User: The target is a DUF488 domain-containing protein from a Candidatus Bathyarchaeota archaeon.

Target sequence: MPIFTTYLSYLKKFDYNPLKIFPTSLESTLIYYVMRDRGNNEVAPDELILAMVKRKDISWESYCRHYEDKLVMPRAQEWMQKRAEESKQGHNVILVCFEKSPQQCHRRLLAEAISKQFGADYKGELTLYQ

Starting minibinder: QKRVFSAAQKAALRREFLRRKRERLRRRFARAGMSDADIREYLASPALEKVLNMIFDSALEDMEENDVEFEEFFQ

Folding the sequences together gives this model.
């Protein structure tokens, strides 16, 4: 039931190939790019709010509250539920964004929300398991 | 510095938090193109209420543990 988070350049070590990340897994590894405009905008941060936190016009805490409102939207909830179900069925689910550090990155907030709301097992950064 | 809220205070904070959160979400759902009927149905749904209560539980912890004011959640 694991969900992992990581950053794009870490996946370069595996040639972006999910088969190389968990080669002994019986279920496929599923990679979701959750930065903007990579096919998962339902859970990507709103462009304006992301720009504001990067310019330090709003605090990290305010950014988290705005992103949380995004995740409450019906399409975001459906997206999150699908990821939790894939993890429940035995897939290793990996959420990927650009930032090296998860501390101030939406990928961590998203993984935590999926875990709390839909019962998935968030195991943290993929780097800690390789 | 930790704050202590009574059970009655927590219940009042929860009611107001959910009320204000639903009002903000209504506007966001409308901007996203949801119909008025779909918005009313979703805002009243048990699934959303469960999620909003989880969000409030985290907000309450912030108010108790980190001296966050209620109004900061709506800036």
């Amino acid at each position: 039931m694991p969900i992992f988070t990581t950053y794009l350049s870490y996946l370069k070590k595996f040639d972006y190939n999910p088969l190389k990340i968990f080669p002994t897994s019986l279920e496929s590894t599923l990679i979701y790019y959750v930065m903007r405009d990579r096919g998962n905008n339902e859970v990507a941060p709103d462009e304006l709010i992301l720009a504001m936190v990067k310019r330090k016009d709003i605090s990290w805490e305010s950014y988290c509250r705005h992103y949380e409102d995004k995740l409450v939207m019906p399409r975001a909830q459906e997206w999150m539920q699908k990821r939790a179900e894939e993890s429940k069925q035995g897939h290793n689910v990996i959420l990927v964004c650009f930032e090296k550090s998860p501390q101030q990155c939406h990928r961590r907030l998203l993984a935590e929300a999926i875990s709390k709301q839909f019962g998935a097992d968030y195991k943290g950064e993929l780097t800690l398991y390789q | 510095q930790k704050r202590v809220f009574s059970a009655a205070q927590k219940a009042a904070l929860r009611r107001e938090f959910l009320r204000r959160k639903r009002e903000r979400l209504r506007r966001r759902f409308a901007r996203a193109g949801m119909s008025d009927a779909d918005i009313r149905e979703y805002l009243a749904s048990p699934a959303l209420e469960k999620v909003l209560n989880m969000i409030f539980d985290s907000a309450l912890e912030d108010m108790e543990e980190n001296d966050v004011e209620f109004e900061e959640f709506f800036q």

Expert: Every structure and outcome here comes from prediction, and none from a binding measurement.

User: The binder's I55, in helix 3, rests against target E68. What does I55->N do?

Expert: The mutant ranks lower, so the starting design remains the incumbent. No reliable pose emerges, perhaps because a small polar amide replaces useful nonpolar surface.

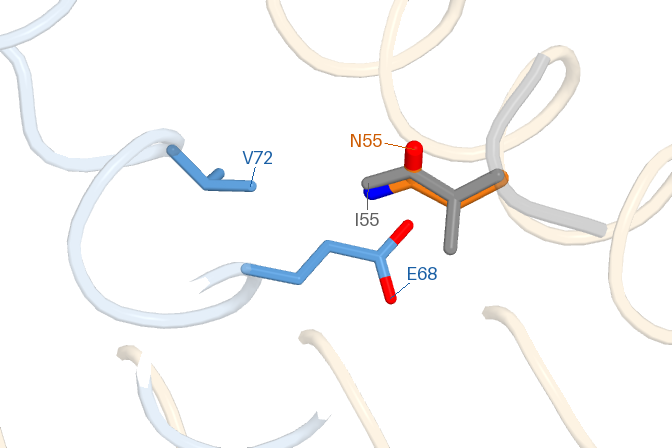
I55->N near target E68 and V72, with the old side chain gray, the new one orange and target residues blue. Here and below, any dashes link polar atoms that lie close in one sampled model; the discussion ignores those that don't recur across predictions.

User: How about I55->F with A47->Q? A47, also in helix 3, has no consistent partner.

Expert: The calculation favors the pair, which becomes the incumbent. F55 reaches target V72 as well as E68, and Q47 hydrogen-bonds to target Q77. Broader nonpolar coverage and the new bond could both contribute.

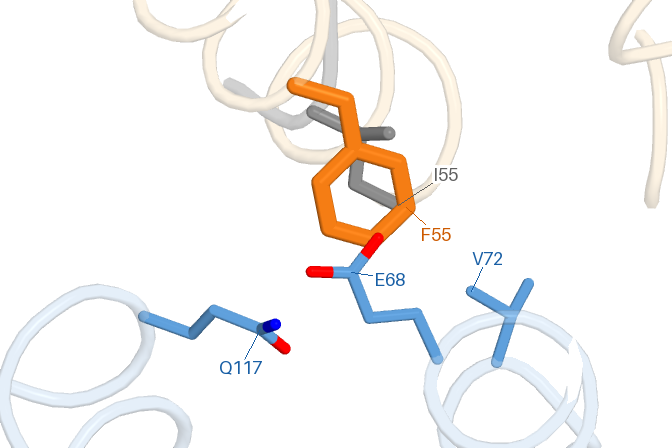
I55->F with target E68, V72 and Q117.

User: In the same helix, L48 touches target V72, and M54 lies against target K116 and Q117. What comes of L48->M with M54->N?

Expert: Together they are predicted to be harmless but no help, and the incumbent stays. M48 still meets V72, while N54 only grazes K116. Binder F29 picks up V72, which may offset the loss.

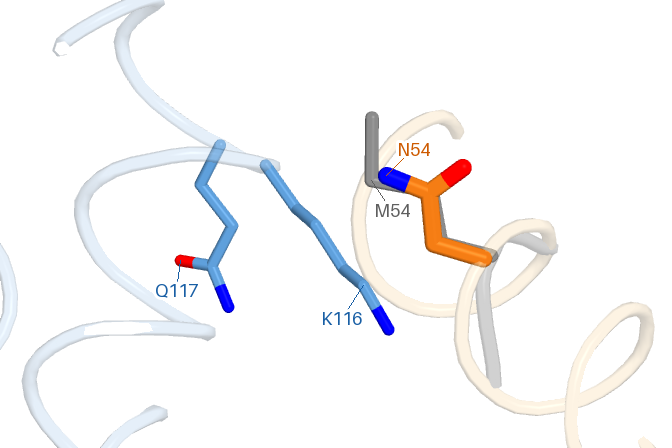
M54->N beside target K116 and Q117.

User: K21, in binder helix 1, forms a salt bridge with target D69. Suppose K21->E accompanies L48->M?

Expert: This is predicted to weaken binding greatly, and the complex cannot be placed with confidence. Since L48->M was tolerated in the previous pair, suspicion falls on E21, which would put a negative charge beside D69.

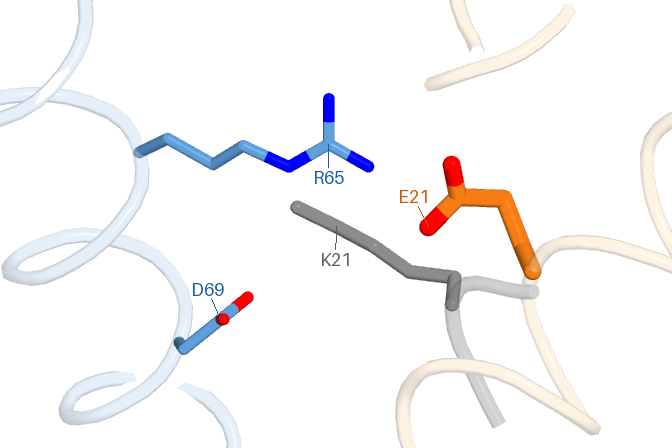
K21->E with target R65 and D69.

User: F74, in the binder's C-terminal loop, makes no stable contact. What about F74->Y?

Expert: It ranks far higher and is carried forward. Y74 merely brushes target S62, which hardly explains the gain. Elsewhere, binder F17 settles against target R65 and K21 hydrogen-bonds to that residue's backbone, although binder Y42 leaves target P74. The benefit may therefore be indirect.

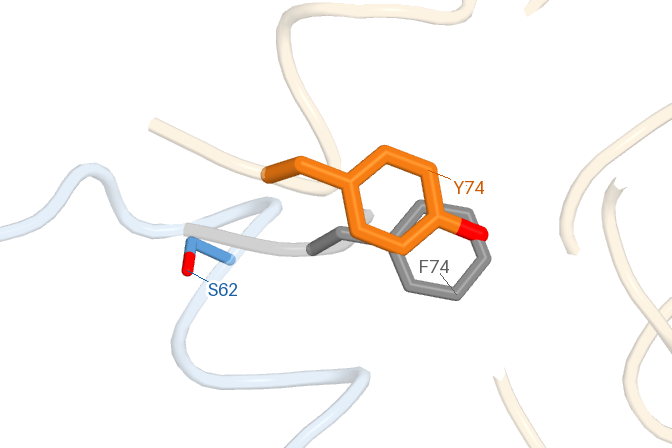
F74->Y near target S62, with the old binder overlaid on the new pose.

User: Helix 1's R28 pairs with target D46 and lies along D69, K70 and M73, while F55 covers target E68 and V72. How do R28->Y and F55->K fare?

Expert: They underperform badly in silico. The pose shifts, Y28 trades the salt bridge for a hydrogen bond to D46, and K55 scarcely reaches E68 or V72. Losing a charge pair and placing a charge by nonpolar V72 are both plausible costs.

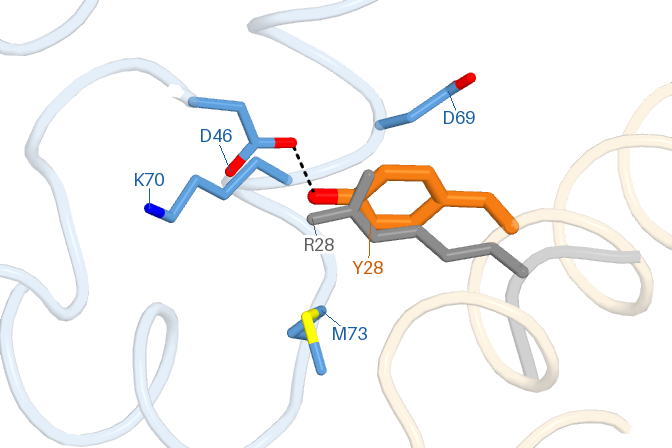
R28->Y among target D46, D69, K70 and M73.

User: What if M54, against target K116 and Q117, is changed alone, with M54->I?

Expert: The substitution is predicted to be helpful and joins the incumbent. I54 keeps both partners, so the contacts offer no clear explanation. A less flexible side chain might pay a smaller price for settling against them.

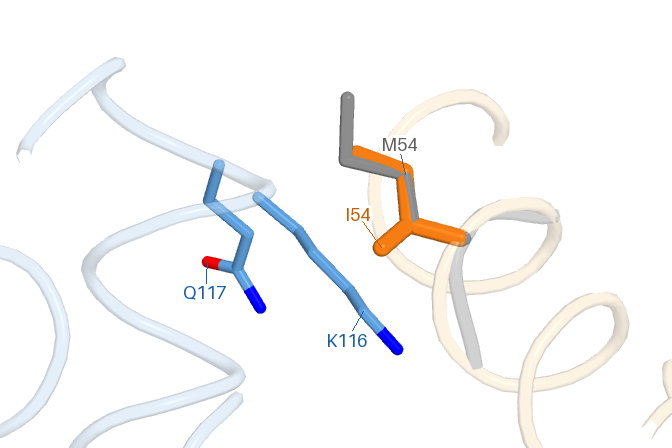
M54->I beside target K116 and Q117.

User: The binder's loop residue F73 touches target E61 and R65, and its backbone hydrogen-bonds to S62. What happens with F73->L?

Expert: The calculation disfavors it. L73 retains only R65, and the hydrogen bonds from binder S58 to target K116 and binder E72 to target S59 disappear. The loop seems to rearrange, and new helix 3 contacts with E61 and R65 apparently fail to compensate in this setting.

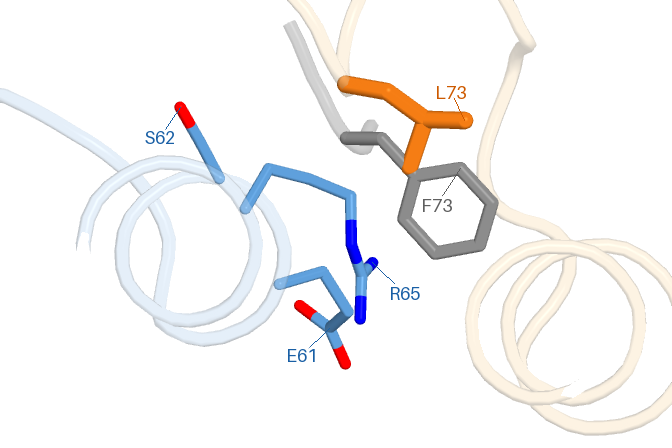
F73->L with target E61, S62 and R65.

User: And F73->L combined with F55->Y? F55 now sits on target E68, L71 and V72.

Expert: That mutant ranks far below the incumbent. L73 again holds only R65, while Y55 hydrogen-bonds to target Q117 but loses L71. The drop exceeds that of F73->L alone, suggesting that a hydroxyl fits poorly in this largely nonpolar spot.

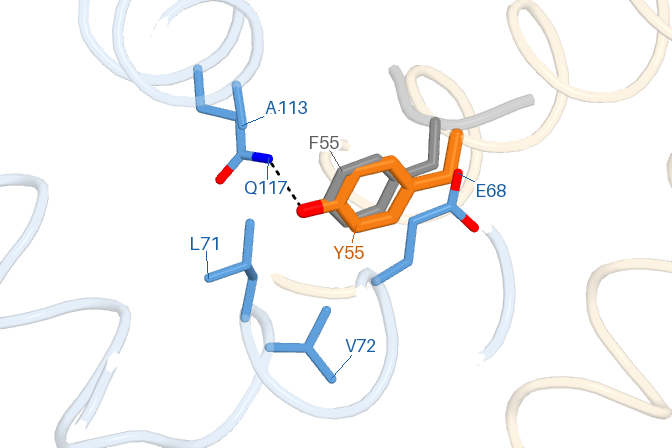
F55->Y among target E68, L71, V72, A113 and Q117.

User: In helix 1, L25 touches target D69 and V72, and F29 touches target M73. What of L25->F with F29->L?

Expert: Predicted binding weakens sharply. F25 keeps the same partners and L29 adds target P74, but binder F17 and K21 lose their hold on target R65. The bulkier ring at 25 may displace the helix, though this pair cannot separate the two substitutions.

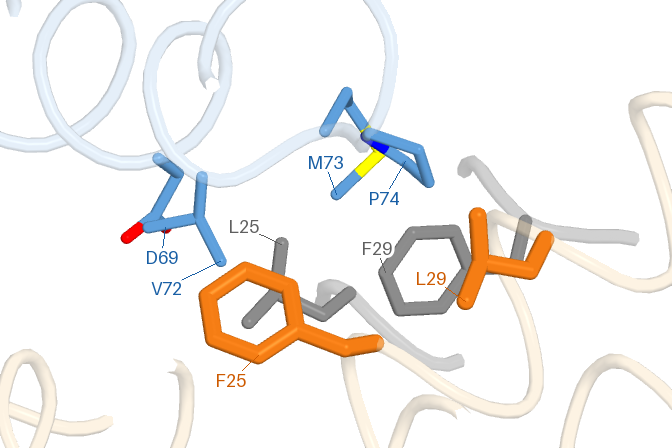
L25->F and F29->L with target D69, V72, M73 and P74.

User: Earlier in that helix, F17 leans on target R65, while K21 bonds to the R65 backbone and forms salt bridges with E68 and D69. How does F17->H with K21->L do?

Expert: It is predicted to be very harmful. Neither new residue finds a lasting partner, and binder R24 loses target H66. Leucine cannot pair with acids, a likely cost, though H17 may share the blame.

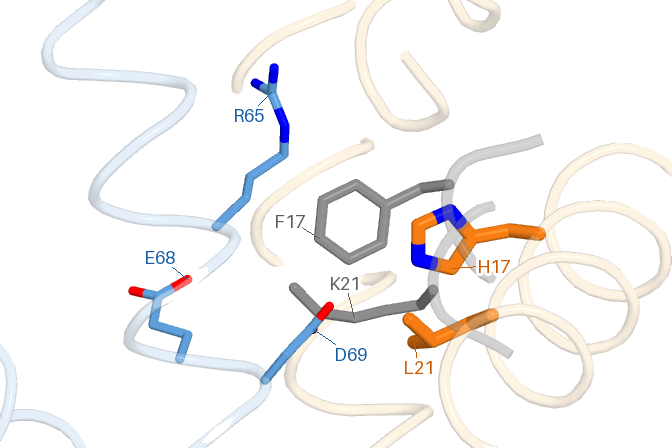
K21->L and F17->H near target R65, E68 and D69.

User: What about R28->Q alone, at the residue that bridges to target D46 and touches D69, K70 and M73?

Expert: The calculation strongly disfavors it and finds no dependable pose. Glutamine is shorter and neutral, so arginine's reach and charge appear important here.

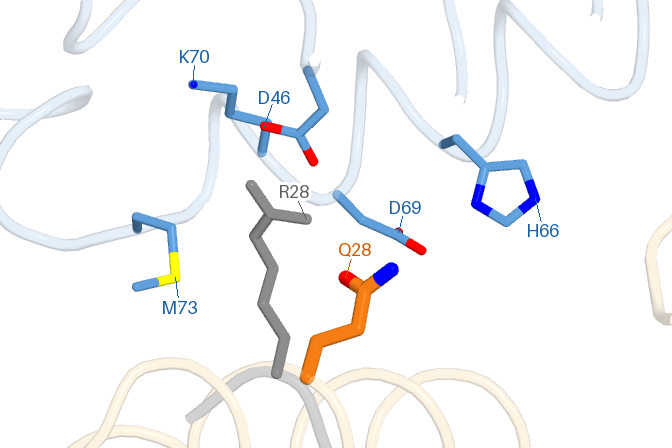
R28->Q with target D46, H66, D69, K70 and M73.

User: Suppose F29->L and F73->L come together. F29 rests on target M73, and F73 contacts target E61, S62 and R65.

Expert: This mutant outperforms the incumbent in silico and replaces it. L29 spans target M73 and P74, while L73 keeps R65. Binder Y42 regains P74, and F55 extends to target A113. Because F73->L alone ranked lower, F29->L seems to tip the balance, perhaps by seating the binder better. That also points to L25->F as the problem in the earlier pair.

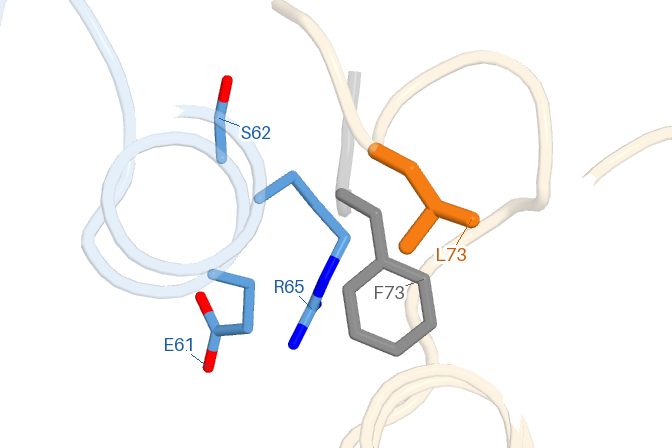
F73->L alongside target E61, S62 and R65.

User: F55 now touches target E68, L71, V72 and A113. What does F55->M do?

Expert: It ranks much lower. M55 keeps only E68 and V72, and binder F17 and K21 lose contacts with the target too. Being nonpolar is apparently not enough, as the site seems to need the ring's breadth.

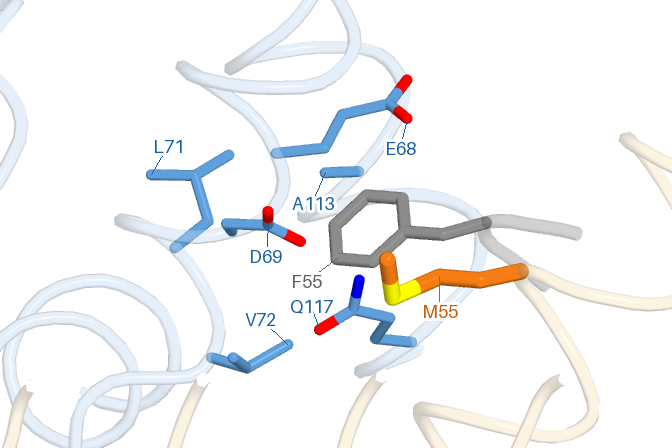
F55->M among target E68, D69, L71, V72, A113 and Q117.

User: Consider F55->Y at that same site with R28->D. R28 pairs with target D46, touches M73 and lies near K70.

Expert: The pair is predicted to weaken binding severely, leaving no trustworthy pose. D28 would face another acid in D46, and tyrosine at 55 already looked unfavorable, so both probably hurt.

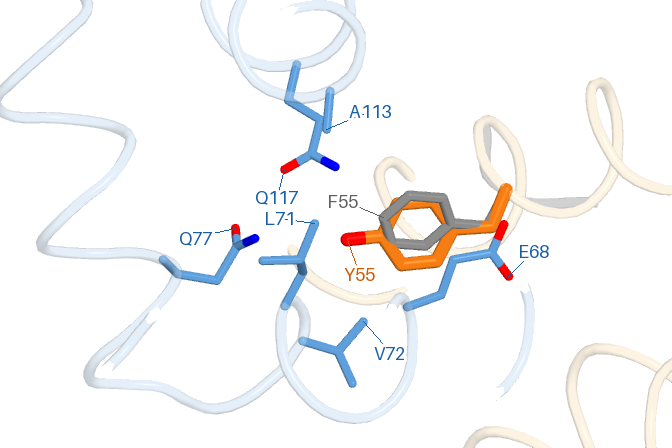
F55->Y, overlaid on the earlier design's pose, with target E68, L71, V72, Q77, A113 and Q117.

User: Helix 1's R24 hydrogen-bonds to target H66 and forms a salt bridge with D69. How does R24->W fare?

Expert: In silico, it underperforms by a wide margin. W24 still lies against D69 but makes neither polar interaction, and binder F17 and K21 lose their contacts with target R65. The arginine probably helps hold this stretch of helix in place.

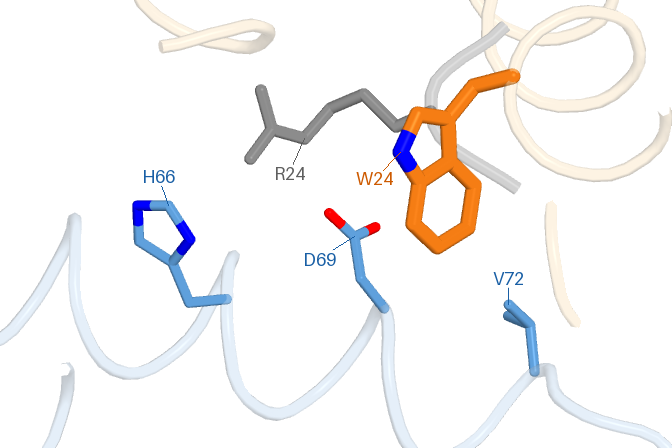
R24->W near target H66, D69 and V72.

User: Which design comes out best?

Expert: The incumbent carrying F29->L, A47->Q, M54->I, I55->F, F73->L and F74->Y ranks far above the start, with a confidently predicted interface.

Its sequence is: QKRVFSAAQKAALRREFLRRKRERLRRRLARAGMSDADIREYLASPQLEKVLNIFFDSALEDMEENDVEFEELYQ

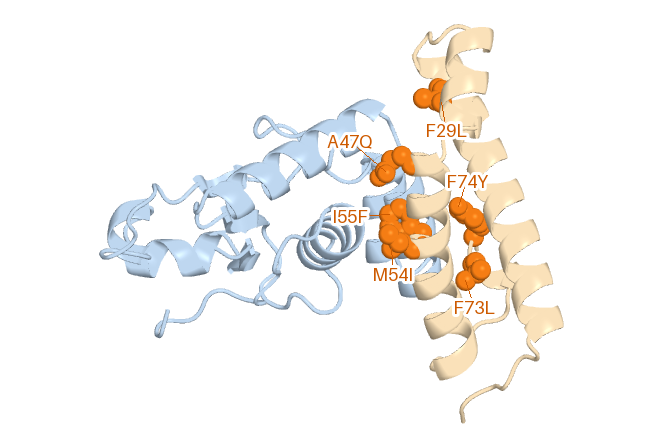
The final complex, with the target pale blue, the binder pale orange and side chains that differ from the start as orange spheres.

User: What does this target want from a binder?

Expert: The predictions favor long, positively charged side chains along helix 1: K21 for target E68 and D69, R24 for H66 and D69, and R28 for D46. Every mutant with a neutral or acidic replacement at these positions ranks far lower.

They also favor well-fitted nonpolar contacts. Phenylalanine at binder position 55 covers target E68, L71, V72 and A113, whereas asparagine, lysine, tyrosine and methionine appear only in disfavored mutants. Leucines at 25 and 29 suit the target's V72, M73 and P74, and extra bulk at 25 looks risky. Isoleucine at 54 suits target K116 and Q117.

In the binder's tail, tyrosine is favored at 74, and in the final model it lies against target R65, H66 and D69 and hydrogen-bonds to D69. Leucine at 73 is favored only in the company of L29. Q47 makes no steady contact in the final model, so its value remains uncertain.